Substitutions at the interface of a nanobody and a DUF1667 protein

The target was a DUF1667 domain-containing protein from Bacillota, possibly a single domain of the full protein.

Target sequence: MKLTCIVCPLGCDIEIEEDDGKILNISGYNCPRGKLFAQTEFFNPQRMVTTIVSLDGADHPYLPVISDGEVPKKKLKHCIELLKTTRVQAPVTMGDIVLENILDTGINIIAAKTATLEK

Starting nanobody sequence: QVQLQESGGGLVQAGGSLRLSCAASGSISRPIIMGWYRQAPGKQRELVAHSTSGGSTKYADSVKGRFTISRDNAKNTVYLQMNSLKPEDTAVYYCNAKTLDEGLTLYDYWGQGTQVTVSS

In silico complex, binder last:
């Protein structure tokens, strides 16, 4: 498993050797914070949600959306499946909340772009 | 190239206030989310506060009621007003900005960090 550490500006390339859900070795970090980042990423991975939703009333049929925080990776597929059935009515401004508290994560989905009404 | 520049950190007595600023410059579209993270020695980096371009805000429970995030979308700048500071607020504070391109690629940008030290 390979990671780029985001803890500091160095951006260390970390390698995790693993077997059957256990960490055998962590290498490539330059500080204890990089090691902790790798351990956390291995046991409870978190991800931002980025996708499209259906858009009504605009000159195009889809709106890009993003989460306002990370969700557990195990919920990511379900988040995307729910958003495939979500409809948004134009107009909408970038940053507007599209869906609150997706799948009880406490994380909102927001518009990634502004869409105006079709004339 | 994109650069985030933090300012406003420093040493302050407990109960005092500081105001952090972070401006995003370079070839950057308007960030969807801008905010502040902090990292104390030996601890994981944690979210302090963020603001979406639509004005929605989130705060860590430990700073609610004491810290206020605000944002100037026209200048791609985010501010953090930190009041009633406590020694446990001592950390390096990092500015973060997130953008999403037309291909749904998420870009994360980070500042170099600014030290905040709260003496008892």
């Amino acid at each position: 498993m390979k990671l780029t550490c985001i803890v500091c500006p160095l951006g260390c390339d970390i390698e995790i050797e693993e077997d059957d859900g256990k960490i055998l070795n962590i290498s490539g970090y330059n500080c204890p914070r990089g090691k902790l980042f790798a351990q956390t990423e291995f046991f409870n991975p978190q991800r931002m949600v980025t996708t499209i939703v259906s858009l009504d009333g605009a000159d195009h049929p889809y709106l890009p959306v993003i989460s306002d925080g990370e969700v557990p990776k195990k919920k990511l597929k379900h988040c995307i499946e729910l958003l495939k059935t979500t409809r948004v009515q134009a107009p909408v401004t970038m940053g507007d909340i599209v869906l609150e508290n997706i799948l009880d994560t406490g994380i909102n989905i927001i518009a990634a772009k502004t869409a105006t009404l079709e004339k | 190239q994109v650069q985030l520049q933090e300012s406003g950190g420093g040493l302050v007595q407990a109960g005092g206030s500081l105001r952090l600023s972070c401006a995003a410059s370079g070839s950057i579209s308007r960030p969807i989310i801008m905010g502040w993270y902090r990292q104390a020695p030996g601890k994981q980096r944690e979210l302090v506060a963020h603001s979406t371009s639509g004005g929605s805000t989130k705060y860590a429970d430990s700073v609610k009621g004491r810290f206020t995030i605000s944002r100037d979308n026209a200048k791609n700048t985010v501010y953090l007003q930190m009041n009633s500071l406590k020694p446990e607020d001592t950390a390096v504070y990092y500015c973060n900005a997130k953008t999403l391109d037309e291909g749904l690629t998420l870009y994360d940008y980070w500042g170099q960090g600014t030290q905040v030290t709260v003496s008892s």

Residues were numbered sequentially along each chain, not by an antibody scheme. The site on the target combined strand residues, including T50, P64, I66 and I110, with loop residues such as M48, D68, M94, G95, I97 and A112. It was largely nonpolar, although D68 and exposed backbone offered polar partners. All structures and binding effects described here were computed, and experiments would be needed to confirm them.

In the starting nanobody, CDR1 placed I32 against target I66, M94, I110 and A112. In CDR2, H50 and S53 made hydrogen bonds to the target backbone, while CDR3 contributed packing through K98, L100, L104 and L106. Each variant was made from, and compared with, the best design up to that point, termed the working design.

With T52R, computed binding went down sharply. In CDR2, T52 had rested against target I110, whereas the arginine variant could not be placed reliably on the target. A long, charged side chain probably did not fit where the compact threonine had sat.

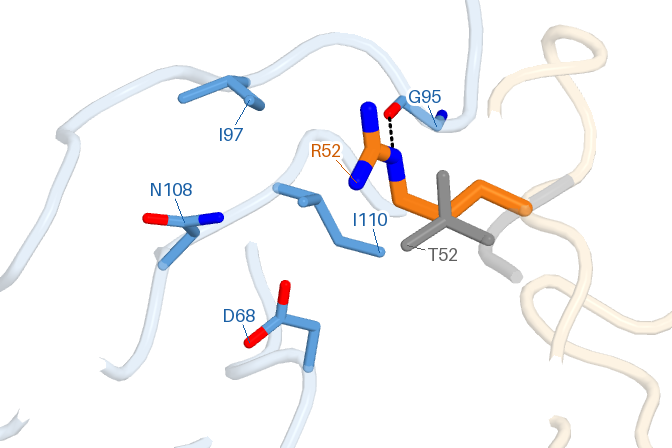
T52R is shown with the old side chain in gray, the new one in orange and target D68, G95, I97, N108 and I110 in blue. Each close-up shows one of several predicted models, with close polar atoms joined by dashes; some don't hold up in repeat predictions, and the text doesn't count them.

The CDR3 variant L106K was predicted to bind worse. Lysine kept the leucine's contact with target M48 and also reached I66, but a hydrogen bond from framework Q44 to target T40 was lost. Placing a charge beside two nonpolar residues may have cost more than the added contact returned.

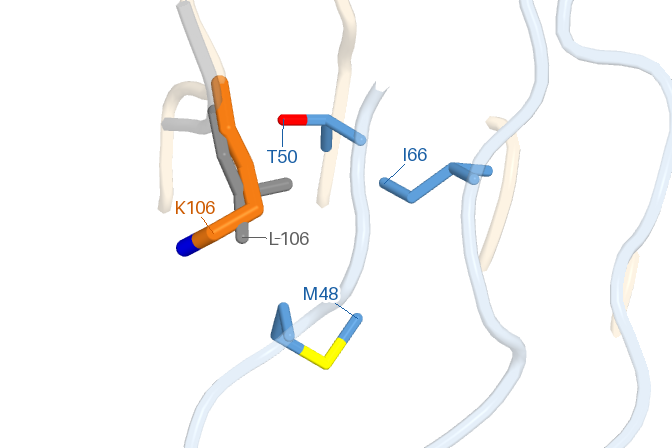
L106K is shown with target M48, T50 and I66.

G54V/K58T, both in CDR2, lowered computed binding greatly. G54 had only brushed target M94 and G95, and K58 had been similarly marginal at target D68, G106 and I107. The variant gave no dependable complex. Valine may have strained a turn suited to glycine, but the two substitutions could not be judged separately.

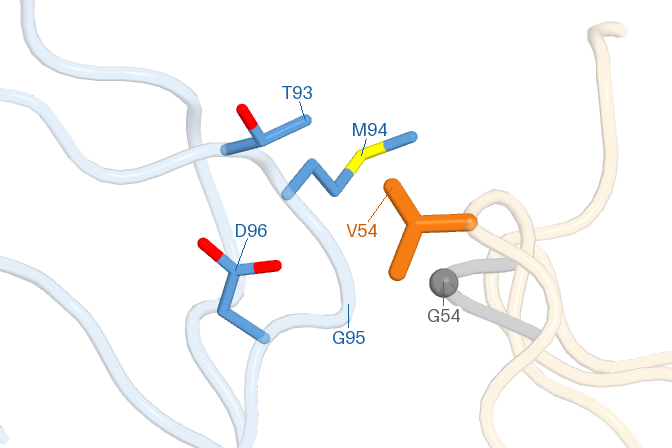
G54V is shown with target T93, M94, G95 and D96.

With L106Y, computed binding went up, and this variant became the working design. Tyrosine retained the contact with target M48 and extended to I66, suggesting that a broad ring covered this patch better than leucine, without the charge of lysine. In CDR2, T52 also gained a hydrogen bond to the backbone of target G95, and S56 settled against target I97.

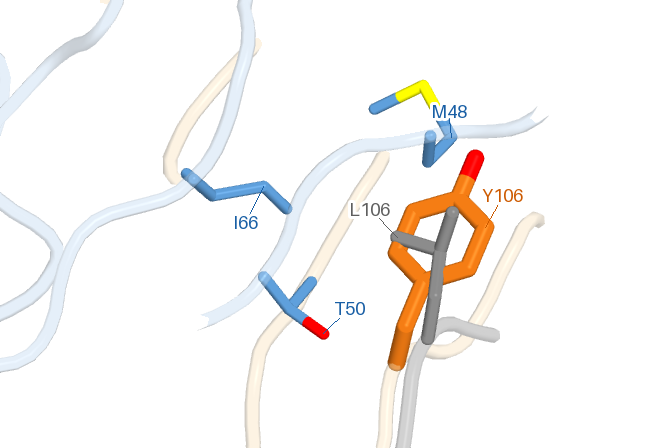
L106Y is shown with target M48, T50 and I66.

I33T/L100I/E102K was predicted to bind far worse. In CDR1, I33 had contacted target D68 and I110, while in CDR3, L100 had lain against target T50 and A112 and E102 had grazed target K113. No reliable pose emerged. Disturbed packing and a new positive charge near K113 were both plausible causes.

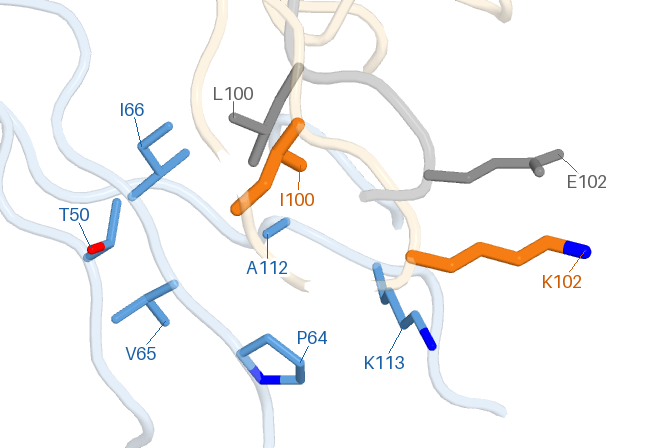
L100I and E102K are shown with target T50, P64, V65, I66, A112 and K113.

The CDR3 pair L104G/Y107L raised computed binding and was carried forward. Glycine gave up the leucine's packing against target P64, and binder position 107 had no persistent target contact before or after. Binder I33, Q44 and L100 also lost their contacts with target I110, T40 and T50, respectively. These changes did not explain the gain, although they suggested that the side chain of L104 was dispensable.

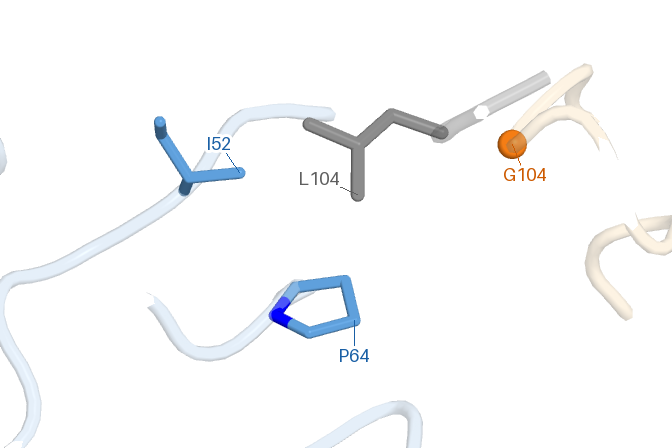
L104G is shown with target I52 and P64.

Computed binding fell steeply with R30Q/Y106R. In CDR1, glutamine preserved the contact of R30 with target M94, but arginine at 106 touched only target M48, where the tyrosine had by then covered M48 and T50. Binder T52 and S56 lost their hold on target G95 and I97, despite gains elsewhere that included a hydrogen bond from H50 to the target D68 backbone. As with L106K, charge beside M48 was a likely burden, though it was not tested alone here.

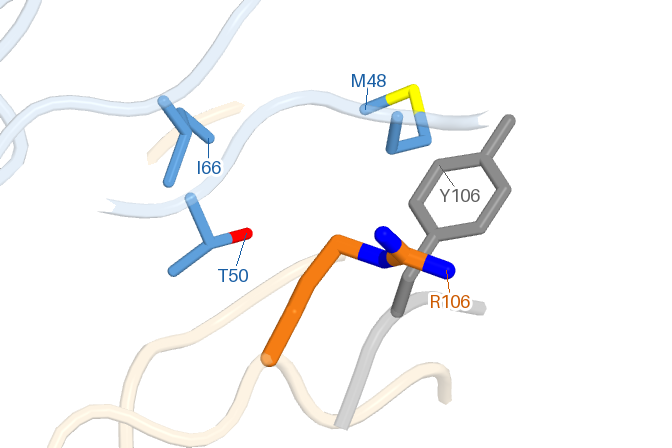
Y106R is shown with target M48, T50 and I66.

R30L/K58E/Y106F was predicted to bind much worse. Leucine still met target M94, and phenylalanine kept target M48 and T50 while adding I66. The clearest loss lay at K58, which in the working design formed a salt bridge with target D68 and a hydrogen bond to the backbone of target G106. Glutamate made neither and may have been repelled by D68, so the charge reversal was the most plausible cause.

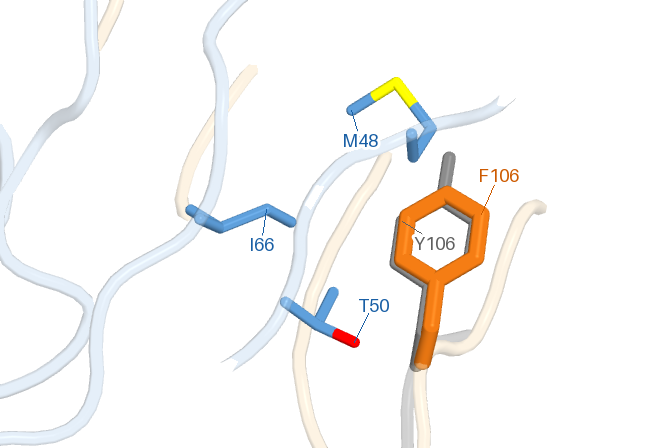
Y106F is shown with target M48, T50 and I66.

R30N/S56A/G103H, with a substitution in each CDR, was predicted to bind better and became the working design. Asparagine largely withdrew from target M94, alanine kept the serine's contact with target I97, and position 103 remained without lasting target contact. Binder H50 gained a hydrogen bond to target D68. That bond, or a better match of alanine to nonpolar I97, may have helped, but no single substitution could be credited.

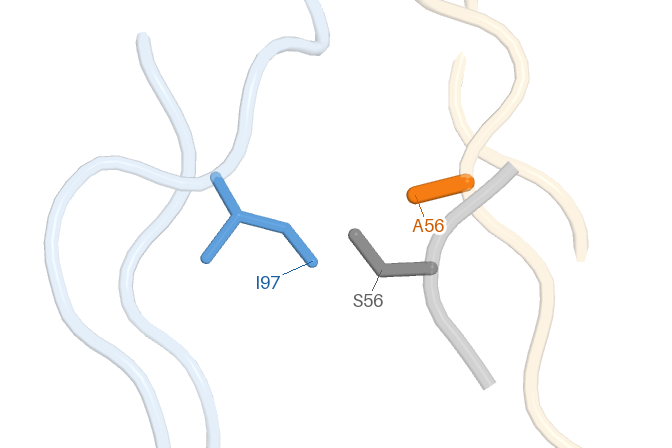
S56A is shown with target I97.

With I33N/Y106L, computed binding dropped far below that of the working design, and the nanobody adopted a different pose. Asparagine exchanged the isoleucine's packing against target D68 for a hydrogen bond to its backbone, while leucine kept target M48 and I66 but lost T50. The new bond apparently did not compensate for the altered packing.

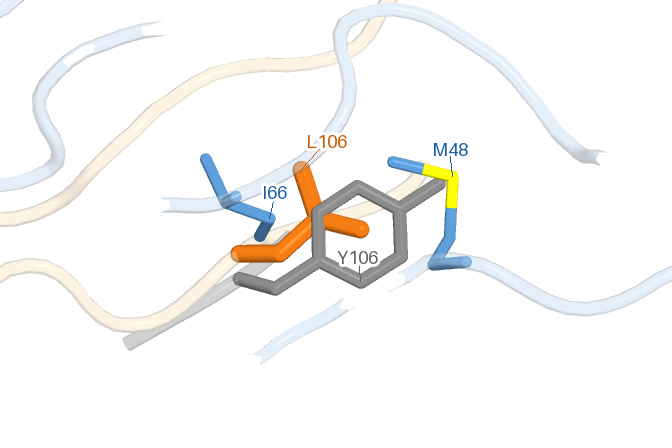
Y106L is shown with target M48 and I66, with the old binder laid onto the new pose.

I32D/T52E/Y106I brought a large fall in computed binding and left no trustworthy pose. I32 had packed against target I66, M94 and A112, T52 against target G95 and I110, and Y106 against target M48, T50 and I66. Acidic groups were probably poorly tolerated on this mostly nonpolar surface, and removing the ring may have added to the cost.

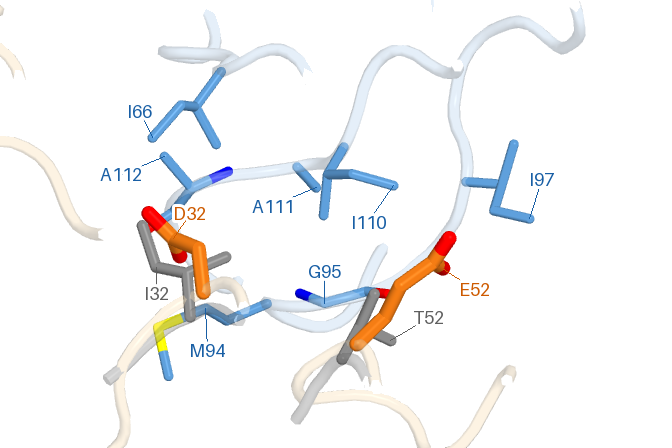
I32D and T52E are shown with target I66, M94, G95, I97, I110, A111 and A112, with the variant laid onto the earlier design's pose.

For K58H/Y106G, computed binding went down. Histidine lost the lysine's salt bridge to target D68 and its backbone hydrogen bond, and glycine left only glancing contact with target M48 and T50. New contacts from binder I33, Q44 and K98 to target I110, T40 and D68, respectively, may have cushioned these losses.

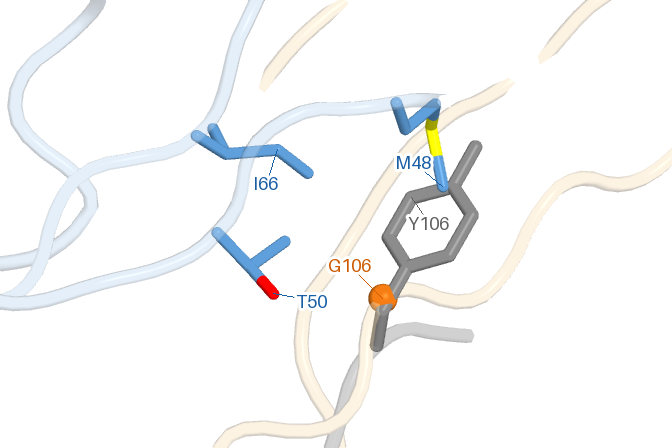
Y106G is shown with target M48, T50 and I66.

T99S left computed binding essentially unchanged and was not kept. Both threonine and serine at this CDR3 position only skimmed target I66, so the missing methyl group seemed to matter little.

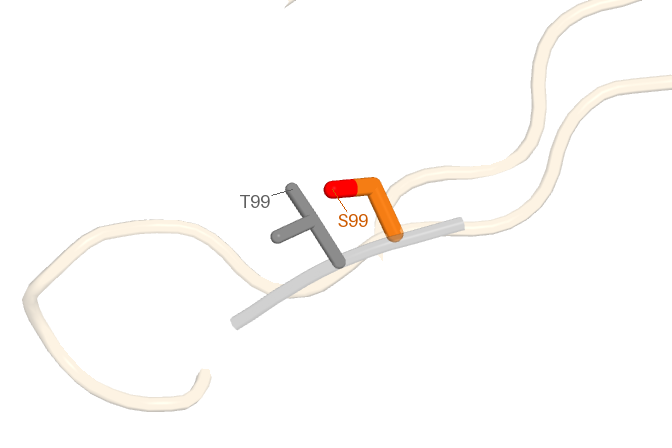
T99S is shown with no target residue close enough to be drawn.

N30S/T52S/G54N was predicted to bind far worse. Position 30 stayed at the fringe of target M94. Serine at 52 lost the threonine's hydrogen bond to target G95 and most of its packing on G95 and I110, whereas asparagine at 54 gained hydrogen bonds to target D96 and the G95 backbone. Binder A56 and Y106 parted from target I97 and I66, and the H50 bond moved to the backbone of target D68. The added polar contacts appeared to come at the expense of the wider fit.

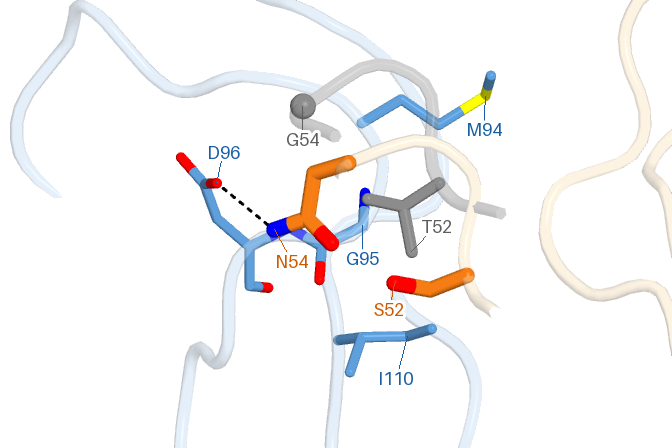
G54N and T52S are shown with target M94, G95, D96 and I110.

Computed binding went down heavily with I32R/K58R/L100V, for which no credible complex was obtained. Arginine at 32 would have brought bulk and charge against target I66, M94 and A112, the likeliest difficulty. Disturbance of the K58 salt bridge, or of the L100 contact with target A112, could also have contributed.

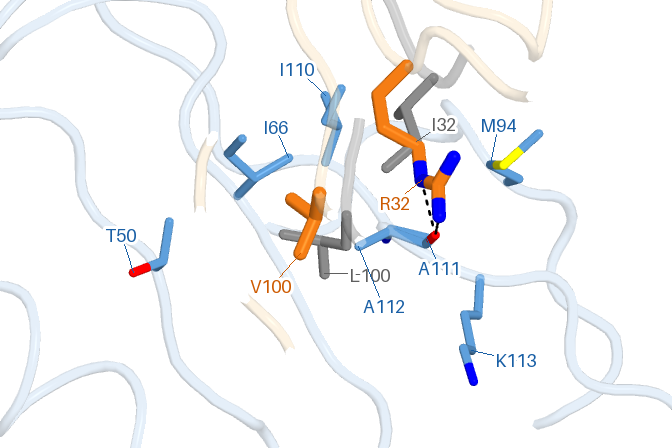
I32R and L100V are shown with target T50, I66, M94, I110, A111, A112 and K113.

The single substitution I33R reduced computed binding greatly. Isoleucine had packed against target D68, and although arginine could in principle pair with that aspartate, the variant had no reliable placement. The position may have lacked room for a long cation, particularly with binder H50 and K58 already engaging D68.

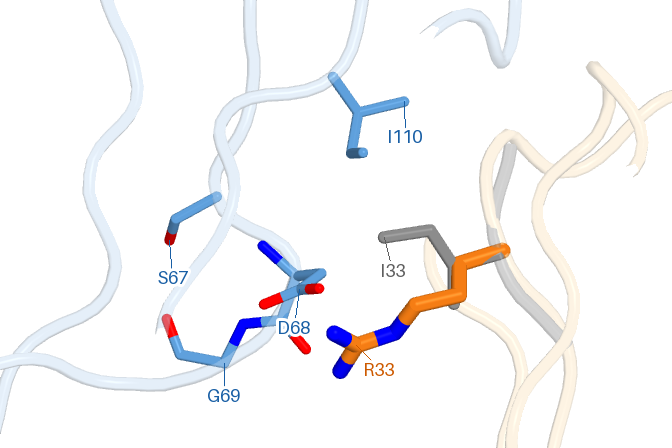
I33R is shown with target S67, D68, G69 and I110, with the variant laid onto the earlier design's pose.

The best design overall carried R30N/S56A/G103H/L104G/L106Y/Y107L. It was predicted to bind far better than the starting nanobody, and its interface was modelled with confidence.

Final sequence: QVQLQESGGGLVQAGGSLRLSCAASGSISNPIIMGWYRQAPGKQRELVAHSTSGGATKYADSVKGRFTISRDNAKNTVYLQMNSLKPEDTAVYYCNAKTLDEHGTYLDYWGQGTQVTVSS

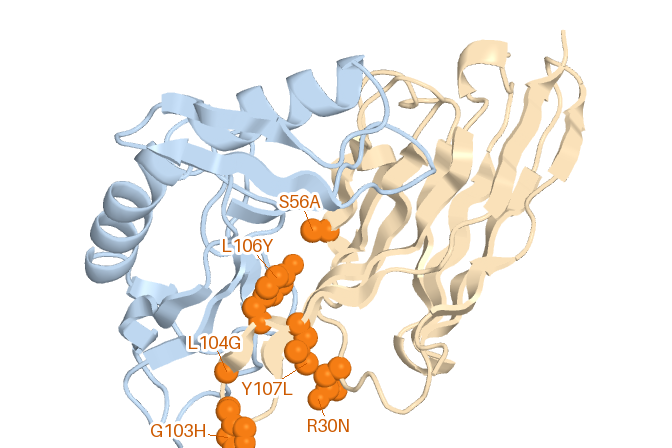
The final complex is shown with the target in pale blue, the binder in pale orange and side chains that differ from the start as orange spheres.

Taken together, the predictions favored a binder that covered the target's nonpolar surface with uncharged side chains. This meant aliphatic I32 against target I66, M94 and A112, supported by I33 and L100, and a tyrosine at 106 across target M48, T50 and I66, the only gain traced to a single substitution. In CDR2 they favored compact residues, with T52 and S53 bonded to the target backbone, glycine at 54 and a small side chain beside target I97. Target D68 was best served by binder H50 and positively charged K58, while K98 lay against target M48.

The predictions disfavored arginine at binder positions 33 and 52 and lysine at 106. With less certainty, because the substitutions came in combination, they also argued against charge at 32, acids at 52 or 58, larger residues at 54, and trading established packing for extra hydrogen bonds.